Our target is an HU domain-containing protein from Alloprevotella. The site we are looking at combines a helical surface with neighbouring strands and loops.

Here is the target: MPKTIKTMLKYKVIPRKNPIDKSVKYYAQEVEQTQMSFATLCDKISHSSTATAADASAVIKEACVHALEALLDGKSVSLGDLGSLHTTIKSKGAATAKDFEPKLLRNIMIRWVRPTRFRAAFDLEKGKVRVQKV

And here is our starting minibinder, 74 residues long: SLSKKLAKQAIGFLINTGIFPSGKKYKKMSKKEKKAMAKFVRDLRKLFKKYGLEFPKNPKLAEFLEEVDKDMKQ

Backbone model:
Amino acid sequence: MPKTIKTMLKYKVIPRKNPIDKSVKYYAQEVEQTQMSFATLCDKISHSSTATAADASAVIKEACVHALEALLDGKSVSLGDLGSLHTTIKSKGAATAKDFEPKLLRNIMIRWVRPTRFRAAFDLEKGKVRVQKV
Amino acid sequence: SLSKKLAKQAIGFLINTGIFPSGKKYKKMSKKEKKAMAKFVRDLRKLFKKYGLEFPKNPKLAEFLEEVDKDMKQ
């Protein structure tokens, strides 16, 4: 990100009771996040580029169509600096390969693979991310 | 089938990104924005048809799609 504006990821501390020994420990949980709307994102792009907000919206929508088509065709999709999109498949097991049938499939998911820059930015030891207890 | 499950997952994912406006917000959009939105819906429907799929029904999209279809129908 070209500007590293200091924001703080807020967390709250909540109690959790161990169901076995009944002890209580306190854990961090993120505060409910507000959303930057898609409209706001496109507006911000228009202020930092030559594209209008409508142009930004149209380009992103076309990218979605093409990315979805590639995923349906069994390909992964590079998003450049945003990482990549992949499909994953999970199934129940069969005793032999011959016994495997499509009804054993459990989940098909679209998975975002984070780019290295995003992973590094949120590393608590090495990243620039800051946290604040609330 | 696998294709049907993936199509449903893809639409659910797109809804969560907020790329689809509400029907009420769509009605307030400019002519240029509405044209781009209609093209997006058409392209998604064509893609699903290409793979032998019907566009998945999702209650969160019903009002929006109805408003888009009204504009395309005239």

Every verdict on binding comes from a computed assessment of a computed structure, and nothing is measured. Each design is built on the best one so far, which we call the template. We begin with a template that has no reliably predicted position on the target.

Our first design makes the substitutions L6E and F40Y, and the predicted hold on the target is looser. The binder gains a charge in helix 1 and a hydroxyl in helix 3. Neither version can be placed with confidence, so we have no contacts to explain the result.

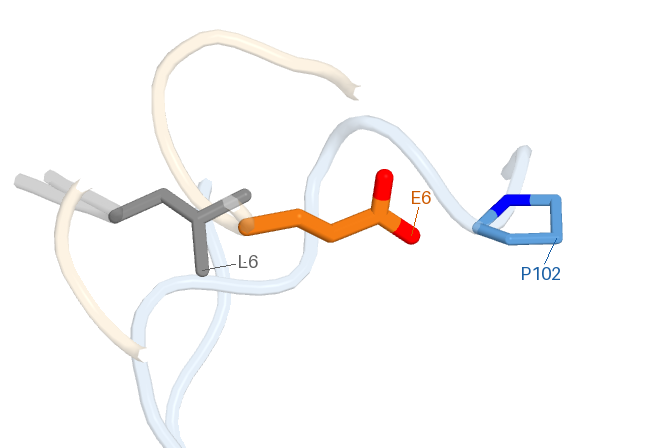
L6E near target Pro102, with the old binder laid onto the new pose, the old side chain gray, the new one orange and target residues blue. These views use one predicted model apiece and draw its polar contacts as dashes; the description keeps to bonds found in a majority of the models.

Next comes D43L, and predicted affinity stays about level. Leucine removes a negative charge from binder helix 3, but where the binder sits remains uncertain. We keep the starting template.

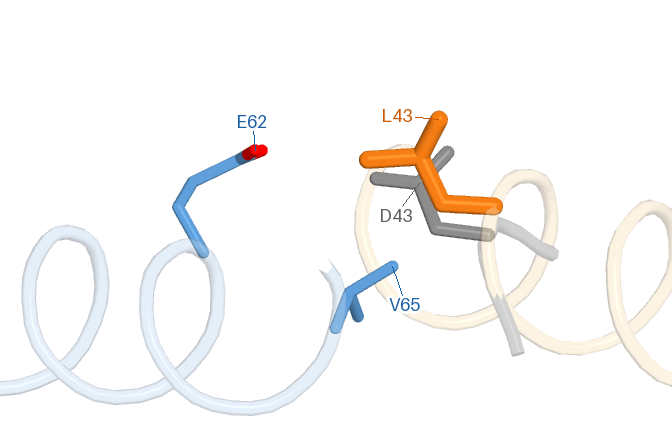
D43L beside target Glu62 and Val65.

Relative to the template, K25E with L47F weakens the predicted association. One reverses a charge in binder helix 2, and the other puts an aromatic ring in helix 3. With no trustworthy pose, we cannot say which matters, or why.

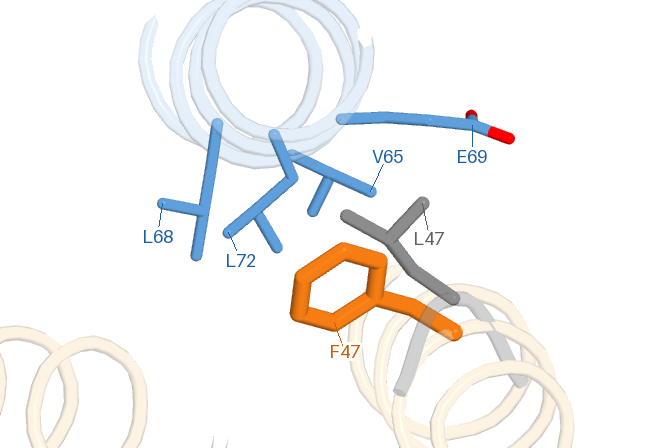
L47F with target Val65, Leu68, Glu69 and Leu72.

L6W is expected to leave the binder holding less tightly. Tryptophan keeps this helix 1 position hydrophobic but is much bulkier than leucine. Size may be the trouble, though the placement is too uncertain to tell.

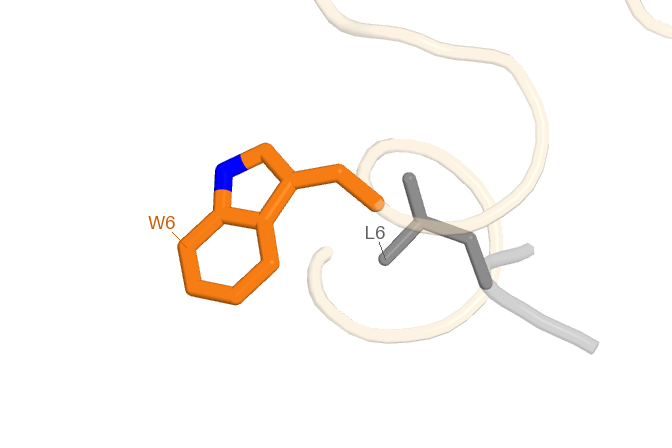
L6W, with the old binder laid onto the new pose and no target residue near enough to draw.

Now take A36I, whose outcome for predicted engagement is a large improvement. We have a confident pose, in which Ile36, on binder helix 3, rests against target Ala54 and Ala58. Those small side chains leave room for a larger nonpolar partner, and isoleucine plausibly fills space that alanine cannot reach. This becomes our template.

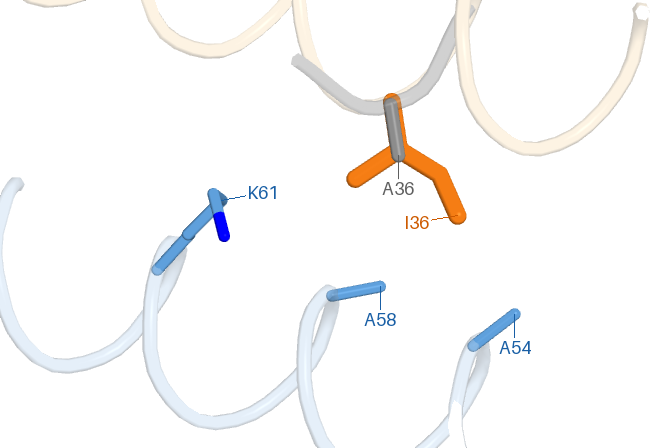
A36I with target Ala54, Ala58 and Lys61.

The next substitution is A10L, and the modelled hold is tighter. In binder helix 1, Ala10 lay against target Leu68, whereas Leu10 reaches Ile110 on a target strand. The longer side chain may help bury that hydrophobic surface. Other contacts shift too: binder Tyr51 gains a hydrogen bond to target Asp73, while binder Leu2 leaves target Ile89, and binder Leu6 leaves target Leu71 and Leu72. We carry A10L forward.

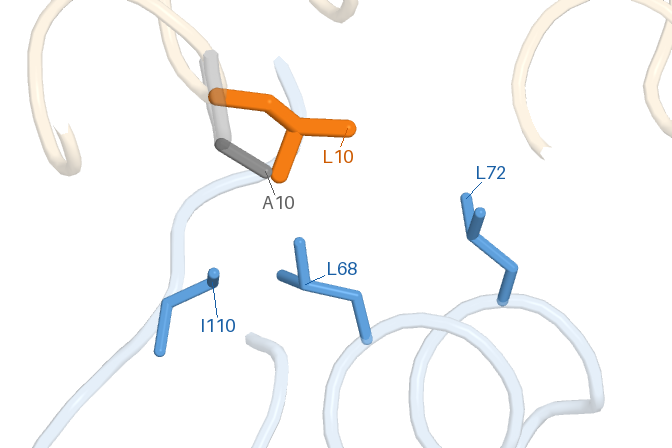
A10L with target Leu68, Leu72 and Ile110.

With K5N, predicted affinity is essentially flat. Lys5, in binder helix 1, only grazes target Arg106, and asparagine merely brushes Arg106, Asn107 and Ile108. Binder Leu6 and Leu14 pick up packing against target Leu72 and Leu68, respectively, without apparent benefit. The lysine stays.

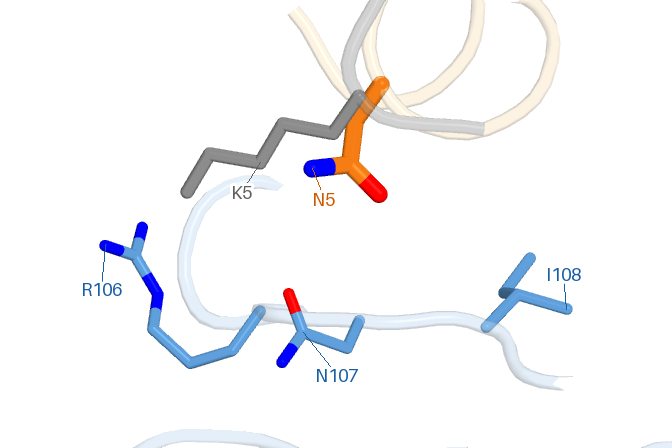
K5N beside target Arg106, Asn107 and Ile108.

Compared with the template, I19L together with I36A greatly weakens the computed association. Ile19, in a binder loop, nestles against target Phe38 and Lys61 and makes a backbone hydrogen bond to that lysine. Leucine keeps Phe38 but trades Lys61 for Cys64. Meanwhile, binder Ala36 has no lasting contact where isoleucine covered the two target alanines. This design alone cannot apportion the loss.

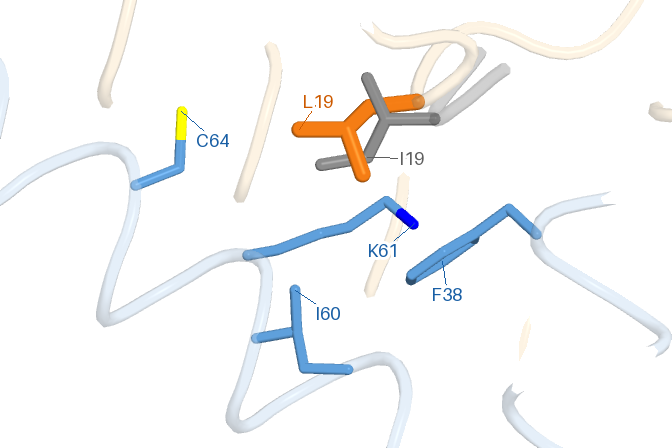
I19L among target Phe38, Ile60, Lys61 and Cys64.

I36A by itself is predicted to leave the binder less tightly bound. Alanine gives up target Ala54 and scarcely reaches Ala58, and binder Ile19 loses its backbone hydrogen bond to target Lys61. The drop is smaller than for the pair, suggesting that I19L carried its own cost, perhaps because leucine branches differently.

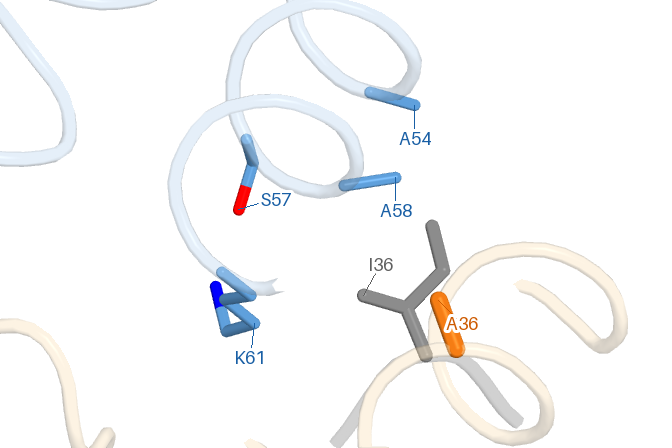
I36A with target Ala54, Ser57, Ala58 and Lys61.

For T17L with M37N, the result is an improvement in predicted engagement. In binder helix 1, Thr17 skims target Phe38, and leucine lightly touches both Phe38 and Cys64. In helix 3, Met37 leaned on target Lys61, whereas asparagine hydrogen-bonds to it, a natural pairing of amide and amine. Binder Phe13 and Leu14 also gain packing against target Leu85 and Leu68, respectively. On the other hand, binder Ile19 loses its backbone hydrogen bond, and binder Lys5 nears the similarly charged target Arg106. We cannot credit either substitution alone, and both join the template.

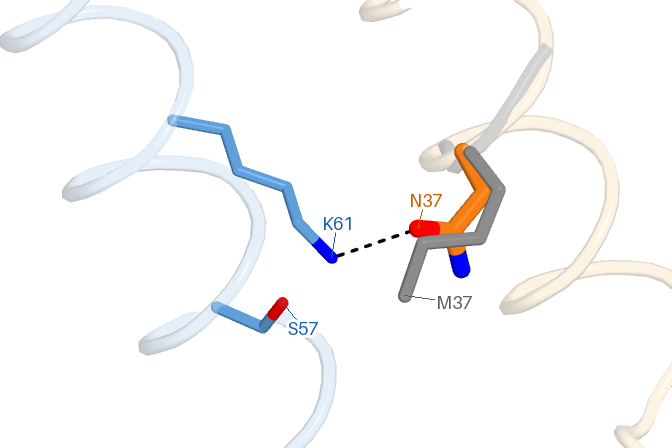
M37N beside target Ser57 and Lys61.

We turn to L53K, and the computed grip is looser. Leu53, in a binder loop, just reaches target Leu72, while lysine finds no steady partner. Farther off, binder Leu2 loses target Leu105 and Asn107, and binder Lys5 loses its hydrogen bond to the backbone of target Arg106. Those losses may outweigh a new backbone hydrogen bond between binder Asn16 and target Gln35.

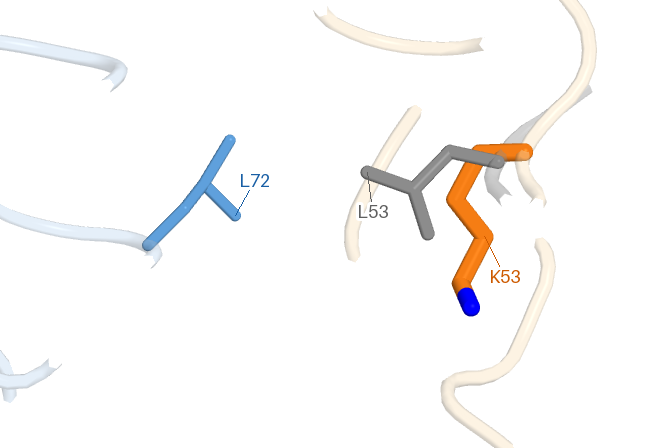
L53K near target Leu72.

For Y51F, expected affinity hardly moves. Both rings, on binder helix 3, lie against target Glu69 and Leu72. Phenylalanine gives up the hydrogen bond to target Asp73 but still touches that residue, so the ring probably matters more than the hydroxyl. We keep tyrosine.

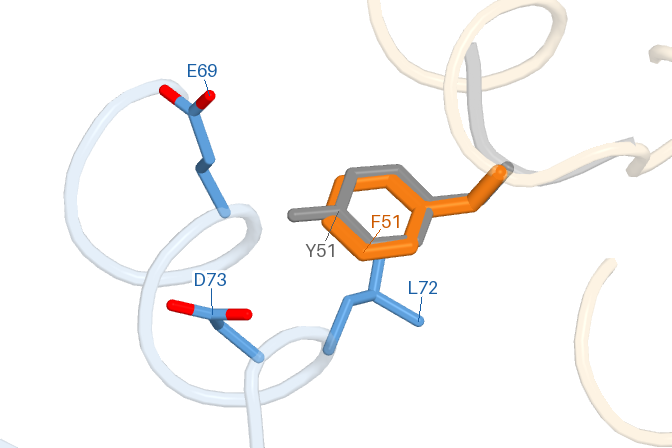
Y51F with target Glu69, Leu72 and Asp73.

Against the template, I36N with L47N weakens the modelled association. Both put polar amides on binder helix 3. Asn36 keeps target Ala58 but loses Ala54, and Asn47 keeps target Glu69 but loses Leu68 and Leu72. Lost hydrophobic burial is a likely cause, though we cannot divide it between the two.

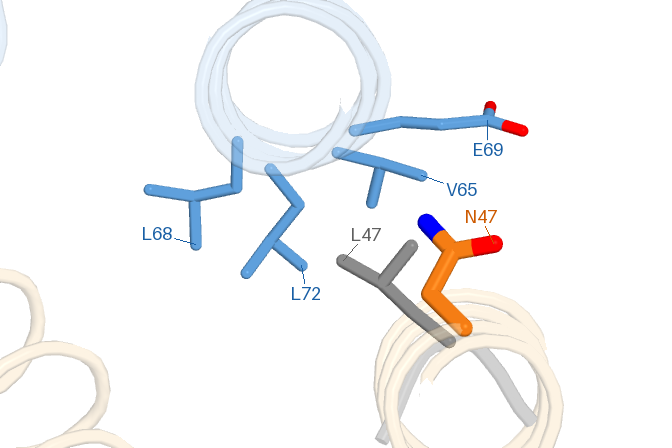
L47N with target Val65, Leu68, Glu69 and Leu72.

I19Y with L47R is expected to leave the binder holding far less tightly. Binder Tyr19 retains isoleucine's contacts with target Phe38, Ile60, Lys61 and Cys64, and adds a backbone hydrogen bond to Lys61. Binder Arg47 meets target Val65 and forms a salt bridge with Glu69, but abandons Leu68 and Leu72. Among other shifts, binder Leu10 loses target Leu72, and binder Phe13 loses target Leu85. The new polar bonds apparently cannot repay the lost packing, although either substitution could be responsible.

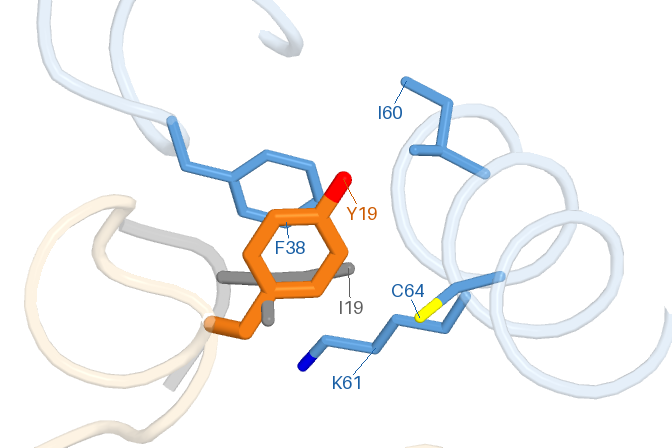
I19Y among target Phe38, Ile60, Lys61 and Cys64.

Now the substitution is P59E, and the predicted hold is neither appreciably tighter nor looser. Neither residue at this position in binder helix 4 keeps contact with the target, which probably explains the indifference. The template stands.

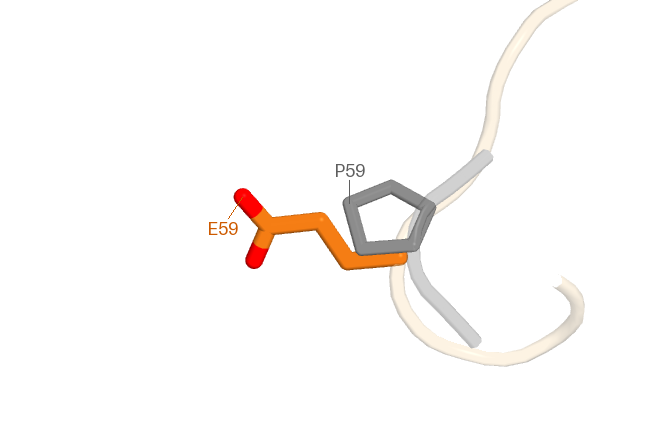
P59E, with no target residue near enough to draw.

With L2F, computed affinity is about unchanged. In binder helix 1, phenylalanine meets target Leu105, Asn107 and Ile108, just as leucine does. Binder Lys5 loses its hydrogen bond to target Arg106, and binder Leu10 loses target Ile110. The larger ring seems to bring no net advantage, so leucine stays.

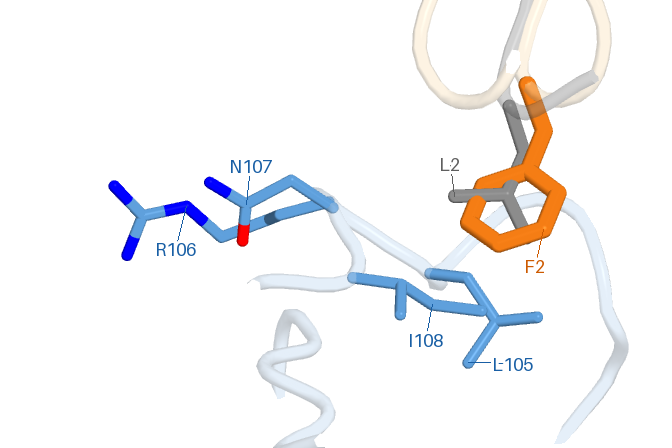
L2F with target Leu105, Arg106, Asn107 and Ile108.

Our best design therefore carries A10L, T17L, I36 from the A36I substitution, and M37N. It has a confidently modelled interface and is predicted to bind far better than the start.

Here is its sequence: SLSKKLAKQLIGFLINLGIFPSGKKYKKMSKKEKKINAKFVRDLRKLFKKYGLEFPKNPKLAEFLEEVDKDMKQ

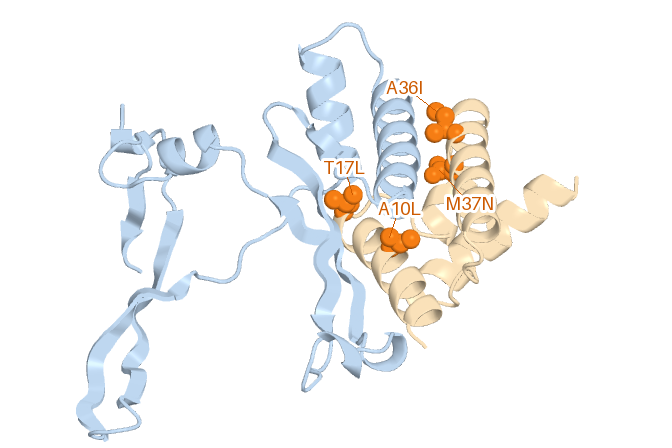
The whole final complex, with the target pale blue, the binder pale orange and the side chains that differ from the start as orange spheres.

So what does this target want? The predictions favor a hydrophobic face spread over binder helices 1 and 3 and a loop. The clearest lesson is binder position 36, where isoleucine covers target Ala54 and Ala58. They also favor leucine at 10, which in the best design spans target Leu68, Leu72 and Ile110, with binder Leu2, Leu6, Phe13 and Leu14 extending the packing. Isoleucine at 19 beside target Phe38, leucine at 47 against the target's leucines, and the combination of Leu17 with Asn37 look favorable too, though that evidence comes from paired substitutions. At binder position 51, either tyrosine or phenylalanine serves.

Around this face, binder Asn37 hydrogen-bonds to target Lys61, and binder Lys32, Lys39 and Lys50 form modelled salt bridges with target Asp55, Glu62 and Glu69, respectively, though those bridges go untested. The predictions discourage shrinking binder position 36, making 36 and 47 polar together, putting lysine at 53, and giving up hydrophobic packing to gain a polar bond.